# Side-chain recognition between a helical minibinder and a Fido domain

A helix that binds a protein surface has to cover exposed hydrocarbon while finding partners for the polar groups it shields from water. The site considered here, on a Fido domain-containing protein from Candidatus Paceibacterota, poses both problems: its helices, strands and loops place nonpolar side chains among charges, amides and open backbone. The binder is a 64-residue minibinder that presents two helices to it. All structures and effects on binding come from computation, not experiment.

Target sequence: MSGLIFLSLEEIIVIHEKMVGVGGGSTGICDITLLHAAIERPKASFAKRALYPTIWLQAAALMQSLVKNHPFIDGNKRTAFFGSMRFLSRNGWLLTATNAAVVTFVLEVETKNLEVTEIAAWLKKNCKLTKNNHPSSPI

Starting binder: DDDDDEIIKRLYSAIKSAIKEYKAAGNNKEKRKFLKALISYYSDMYNFFLEKREERKKKKKKKQ

Predicted complex (target, then binder):
């Protein structure tokens, strides 16, 4: 499927640095292998079948992996959510949830160990397609 | 009418709401960190769509 724009390692690291900068915490990567695994998971396949065949499953796989793999010293939940929001916005989808719903959801991804399908359902319900615009990616 | 105008209005409202929630969060560090990140996210998107609207206005002027 041409047209999908996936996030690079550099983009996720810049997002992490921004999340720590605005919200506080220590920058740094605990485990680069786990970070790379999280970023590549949306593109994973098994027996030539995509494991995450929809944009929602792809965004959810990224989010869940960043939360669970804990590849950064700090800011993993923030980086997971806003990394997934950057991925979705690069592909034309913008967040529509209330702030309270976002905060509750992100905490639940970790505390309730949400499955990729549950995360994907929440994202699909809480994002709206824009007709003519995709945010550029100046970092 | 314009998707950008609706998005801009919604983002402005989301920013105001997130600031209010941040002030009300008390000593919940995790919530406060996340609300700051939301404000930053909404502000970046707000500025992006404002710039896109201005670019569209300039293109319409050139075509006239």
């Amino acid at each position: 499927m041409s047209g999908l724009i996936f996030l690079s390692l550099e983009e996720i690291i810049v997002i992490h640095e921004k999340m720590v900068g605005v919200g506080g915490g220590s920058t740094g990567i605990c485990d680069i292998t786990l970070l790379h695994a999280a970023i590549e998971r949306p593109k994973a396949s098994f027996a030539k079948r995509a494991l995450y065949p929809t944009i929602w499953l792809q965004a959810a796989a990224l989010m869940q992996s960043l939360v669970k793999n804990h590849p950064f010293i700090d800011g993993n939940k923030r980086t997971a959510f806003f990394g997934s929001m950057r991925f979705l916005s690069r592909n034309g989808w913008l967040l529509t949830a209330t702030n309270a719903a976002v905060v509750t959801f992100v905490l639940e991804v970790e505390t309730k160990n949400l499955e990729v399908t549950e995360i994907a359902a929440w994202l699909k319900k809480n994002c709206k397609l824009t007709k003519n615009n995709h945010p550029s990616s100046p970092i | 009418d314009d998707d950008d105008d609706e998005i801009i209005k919604r983002l402005y409202s989301a920013i105001k709401s997130a600031i209010k929630e941040y002030k009300a969060a008390g000593n919940n560090k995790e919530k406060r960190k996340f609300l700051k990140a939301l404000i930053s996210y909404y502000s970046d998107m707000y500025n992006f769509f404002l710039e896109k609207r201005e670019e569209r206005k300039k293109k319409k002027k050139k075509k006239q």

Each step makes replacements in the binder and is compared with the reference, the best design up to that point. Target residues are identified as such.

1. R10Q + E21Q makes the modelled interaction much weaker. On the first helix, R10 lies against target T96 and E21 hydrogen-bonds to target N99. Q10 loses the former contact, while Q21 stays beside N99 without the bond. An amide is a poorer acceptor than a carboxylate, which may contribute, although the two replacements cannot be separated.

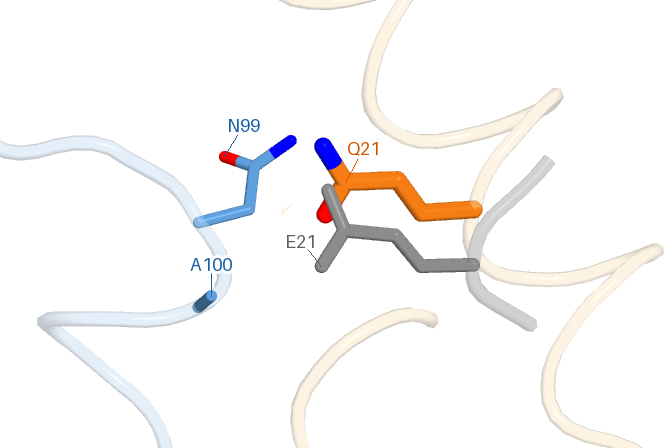
E21Q beside target N99 and A100, with the old side chain gray, the new one orange and target residues blue, as in all close-ups. Dashes in these pictures mark polar contacts in a single prediction; the discussion ignores those that don't recur across predictions.

2. A14G + L35V + F48M is predicted to impair binding severely. No reliable complex emerges, so only the old contacts are informative. The backbone of A14 bonds to target N99, while on the second helix L35 covers target V103 and F48 meets target H134 and P135. Glycine and valine both favor helices less than the residues they replace, and methionine gives up a flat ring.

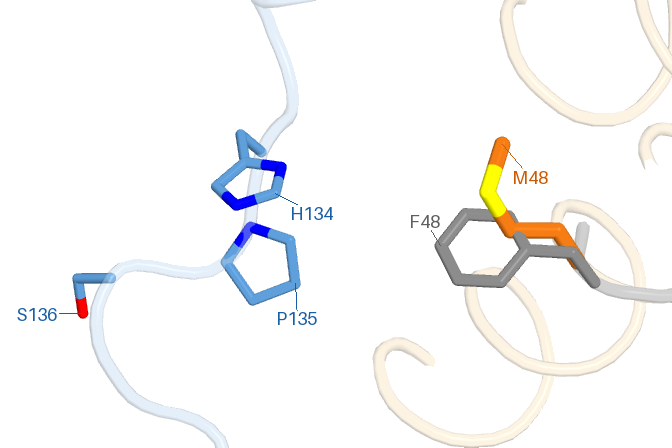
F48M with target H134, P135 and S136.

3. With D44F + F48M, the modelled interface deteriorates. F44 reaches target R86 and I139 but forfeits the salt bridge from D44 to target K18. M48 leaves target H134 and P135 and only grazes other residues. The new nonpolar contact apparently does not repay these losses.

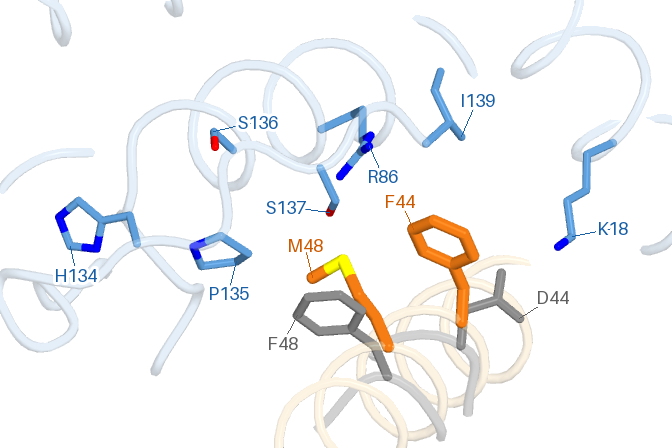
D44F and F48M among target K18, R86, H134 to S137 and I139.

4. D3E + E21L + Y42F weakens the modelled interaction. E3 merely brushes the target loop at T130 to N132, where D3 rested against K131. L21 touches target N99 and A100, but neither it nor F42 can form the hydrogen bonds that E21 and Y42 made to N99. Leaving that amide short of partners is a plausible cost.

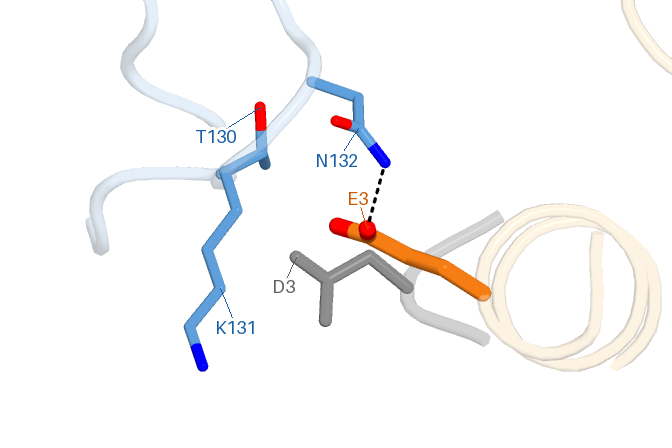
D3E next to target T130, K131 and N132.

5. For F34I + Y42R, predicted binding falls sharply, and the complex cannot be placed with confidence. In the reference, F34 spreads across target R78, F81, F82, V102, V103 and V106, and Y42 bonds to target N99. Both rings go at once, but without new contacts to inspect, the failure cannot be assigned to either.

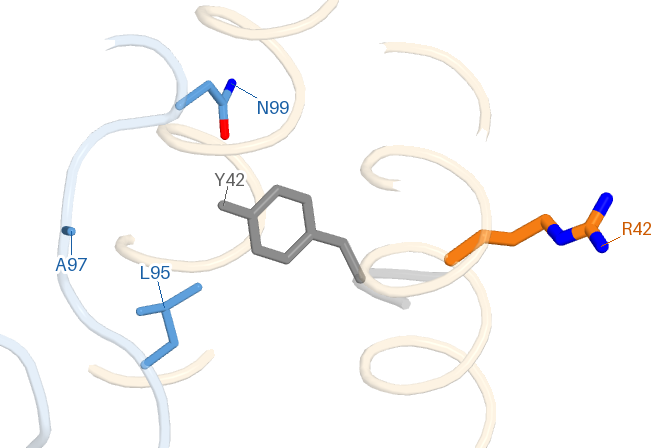
Y42R laid onto the earlier design's pose, near target L95, A97 and N99.

6. E30K + F48L is predicted to impair binding. Reversing the charge at position 30 removes a salt bridge to target K77, and the lysine finds no lasting partner. L48 gives up target H134 and P135 for a glancing contact with P138. As with methionine, an aliphatic side chain seems a poor substitute for the ring.

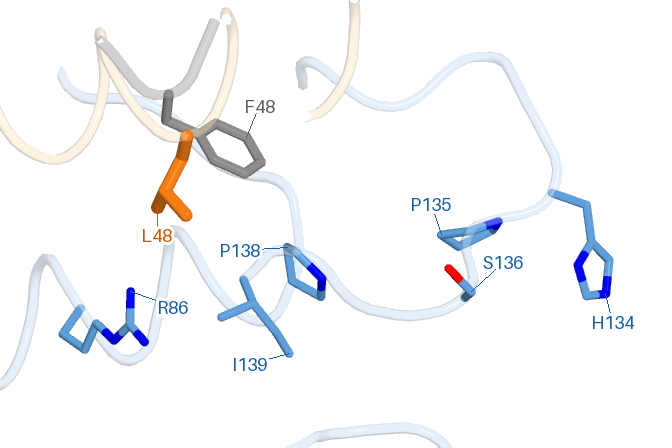
F48L with target R86, H134, P135, S136, P138 and I139.

7. The modelled interface deteriorates greatly under R10L + F48R. No dependable pose remains to show what succeeds the contacts of R10 with target T96 and of F48 with target H134 and P135. A flexible cation may suit that histidine and proline surface poorly, though the leucine could share the blame.

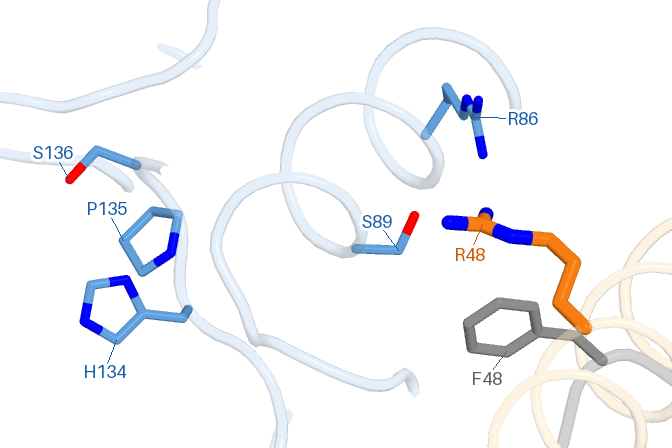
F48R near target R86, S89, H134, P135 and S136.

8. With D3E + F48W + F49W, the modelled interaction gets much stronger, and this design becomes the reference. W48 lies along target S136 to P138 and hydrogen-bonds to the S136 backbone, something the phenylalanine side chain cannot do. W49 retains target L94 and trades N133 for T130. E3 now bonds to the backbone of target K131 and N132 and to the N132 side chain. Together they appear to secure the target's C-terminal loop; the looser E3 of step 4 suggests that its bonds depend on context.

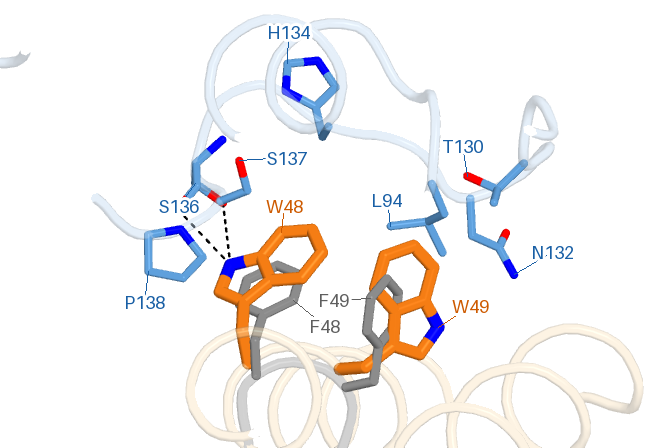
F48W and F49W against target L94, T130, N132, H134 and S136 to P138.

9. R10N + E30R makes the modelled interaction weaker. Neither new residue keeps a steady hold on the target. Removing R10 from beside the like charge of target K128 might have helped, but R30 introduces a cation where E30 lay loosely near target K77. Repulsion is possible, though the sparse contacts explain little.

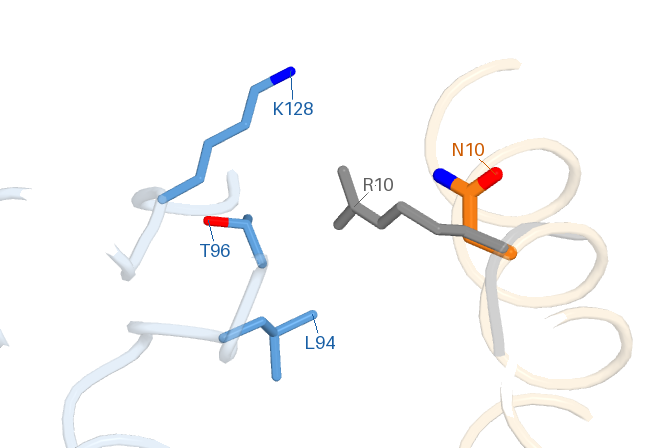
R10N with target L94, T96 and K128.

10. A large loss in predicted binding follows E3K + E6D + Y42I. K3 abandons the hydrogen bonds of E3 to target K131 and N132, while I42 loses the tyrosine's contact with target L95 and its bond to N99. The bond from E21 to N99 also disappears. Position 6 has no stable target contact before or after, so the lost polar links are the likelier cause.

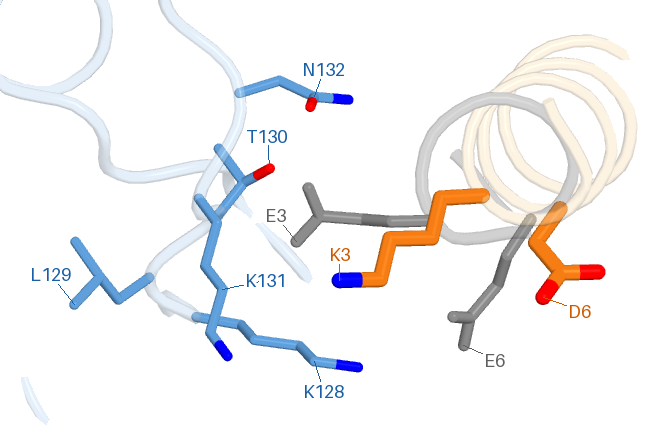
E3K and E6D near target K128 to N132.

11. E21Q + L38W causes the modelled interface to deteriorate markedly. W38 keeps the leucine's contacts with target F82, N99 and V102 and adds L95. However, Y42 loses its hold on target L95 and N99, and Q21 no longer bonds to N99. The indole may gain its extra contact by crowding out a neighbor.

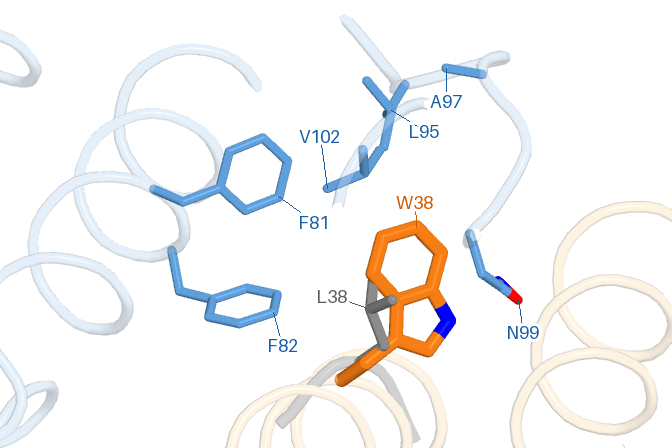
L38W among target F81, F82, L95, A97, N99 and V102.

12. K31A + Y42R is predicted to improve binding, and both replacements enter the reference. R42 preserves the hydrogen bond to target N99 and adds one to the backbone of target A97, a natural role for a long side chain with several donors. A31, like the lysine before it, only skims target V103. The contacts point to the arginine, although it is not tested alone and fared badly alongside F34I in step 5.

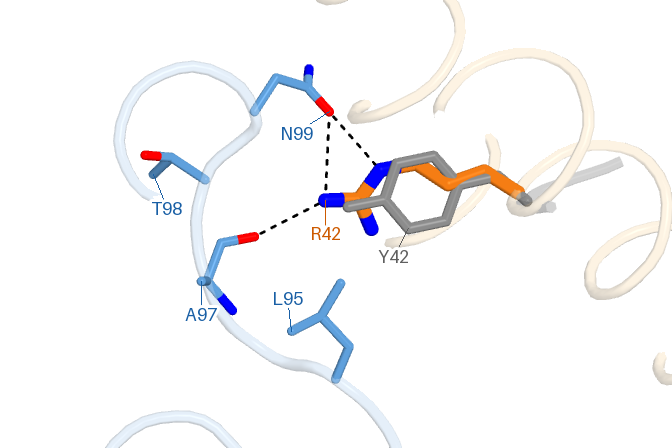
Y42R with target L95, A97, T98 and N99.

13. S17E + A37G leaves the modelled interaction essentially unchanged, and the reference stays. Position 17 remains at the fringe of target N99. Glycine loosens the contact that A37 makes with target M19 and F82, while small gains appear elsewhere, including K36 against target G23. These shifts may offset one another.

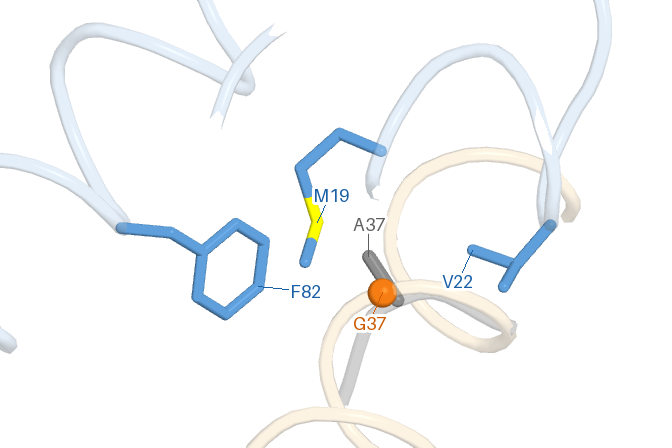
A37G facing target M19, V22 and F82.

14. The modelled interaction gets weaker with D1R + A37V. R1 loses the hydrogen bond from the N-terminal aspartate to target N132. V37 adds target V22 to the alanine's contacts with M19 and F82, yet E30 slips away from target L107. A branched side chain may fit awkwardly here, though the charge reversal could also account for the decline.

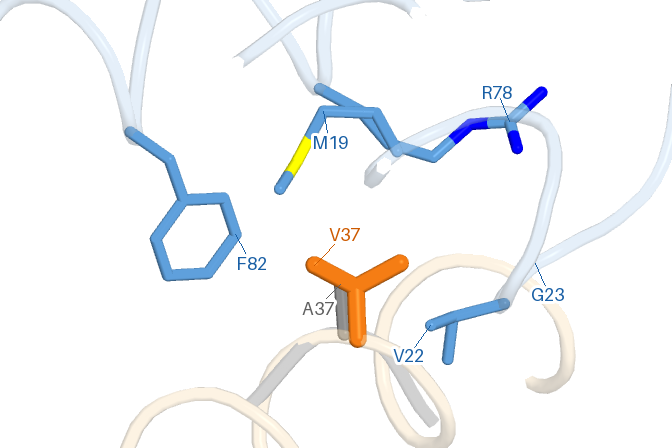
A37V with target M19, V22, G23, R78 and F82.

15. I7Y + L38A + R42P is predicted to impair binding drastically, leaving no credible pose. Tyrosine needs more room than I7 occupies against target L94 and T130, and alanine cannot fill the space of L38 between target F82, N99 and V102. Proline removes the arginine's donors to target A97 and N99 and tends to break a helix. Any of these could suffice.

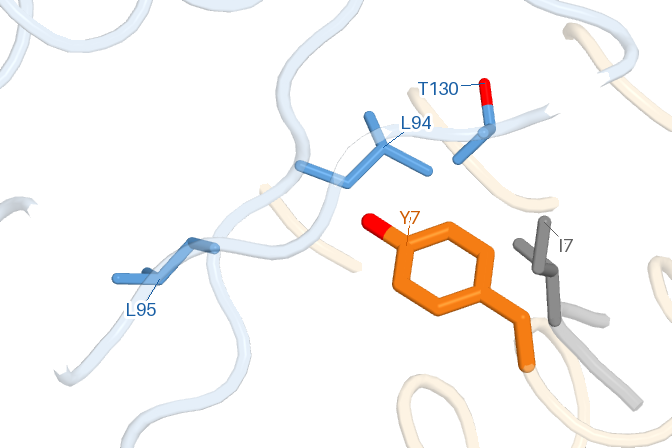
I7Y laid onto the earlier design's pose, beside target L94, L95 and T130.

16. With R10F + F34I, the modelled interface improves, and the pair is carried into the reference. F10 rests on target T96 and removes the positive charge near target K128. I34 exchanges the phenylalanine's contacts with target K77, R78 and F82 for a purely aliphatic patch of V103, V106 and L107. Both matches are chemically reasonable, and neither is isolated. I34 and R42 now coexist, so their failure in step 5 appears to depend on the rest of the sequence.

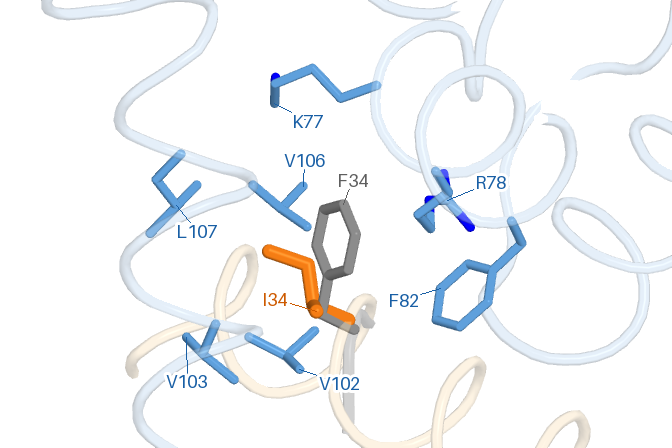
F34I among target K77, R78, F82, V102, V103, V106 and L107.

17. A37V + L38Y weakens the modelled interaction. Valine extends the alanine's contacts to target V22 and R78, and tyrosine adds hydrogen bonds to the backbone of target A97 and N99. Meanwhile, A14 and R42 lose their bonds to N99. As in step 11, a larger residue at position 38 seems to disturb an existing polar arrangement.

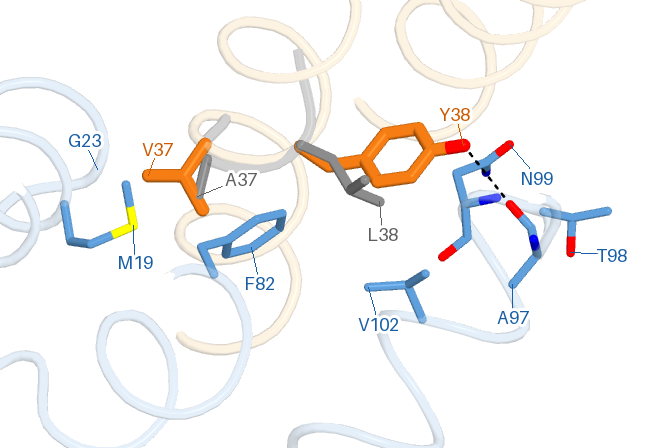
L38Y and A37V with target M19, G23, F82, A97, T98, N99 and V102.

18. Predicted binding declines with E21F + K52Y + R56Q. F21 touches target A100 but gives up the glutamate's bond to N99. Near the binder's C-terminus, Y52 settles against target N132 and H134, which the lysine scarcely reached, and Q56 loses a faint contact with N132. Once again, added aromatic contact may be worth less than the lost hydrogen bond.

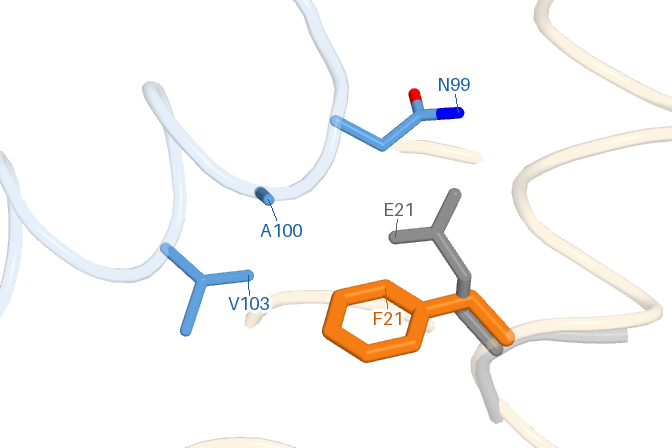
E21F near target N99, A100 and V103.

19. Under D44S + W48Y, the modelled interface holds about level, and the reference is retained. S44 drops the salt bridge to target K18, suggesting that this ion pair is dispensable here. Y48 stays on target P138, with S137 taking the place of the tryptophan's contact with H134. Another aromatic ring appears able to serve this loop.

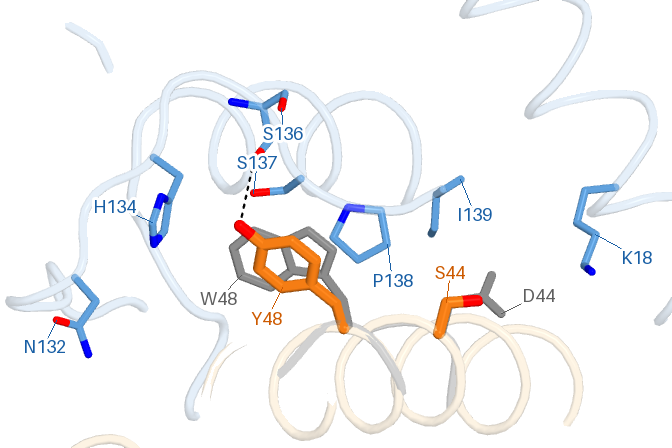
D44S and W48Y with target K18, N132, H134 and S136 to I139.

The best design is the one from step 16, carrying D3E + R10F + K31A + F34I + Y42R + F48W + F49W. Its interface is modelled with confidence, and its predicted binding is far better than that of the starting binder.

Final binder: DDEDDEIIKFLYSAIKSAIKEYKAAGNNKEARKILKALISYRSDMYNWWLEKREERKKKKKKKQ

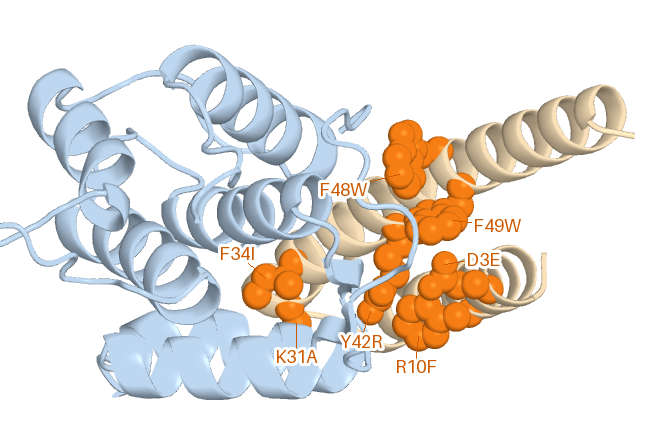
The final complex, with the target pale blue, the binder pale orange and side chains that differ from the start shown as orange spheres.

The predictions favor a closely fitted nonpolar center on the binder's second helix. Isoleucine at 34 meets target V103, V106 and L107, leucine at 38 fits between target F82 and V102, and Y41 covers target F82 and M85. Position 37 is best kept small. On the first helix, I7 against target L94 and T130 and F10 against target T96 extend this surface.

Target N99 calls for hydrogen-bond partners: the backbone of A14, glutamate at 21 and arginine at 42, which also reaches the target's A97 backbone. For the target's C-terminal loop, the models prefer aromatic residues at 48 and 49, with tryptophan at both in the best design, and acids at 1 and 3 near target K131.

The patterns to avoid are positive charges at 1, 3 and 30, non-aromatic residues at 48, loss of the carboxylate at 21, proline at 42, and aromatic bulk or a cavity at 38. Since every step combines replacements, these preferences remain inferences. Across them, extra contact is not predicted to pay when it costs the hydrogen bonds around target N99.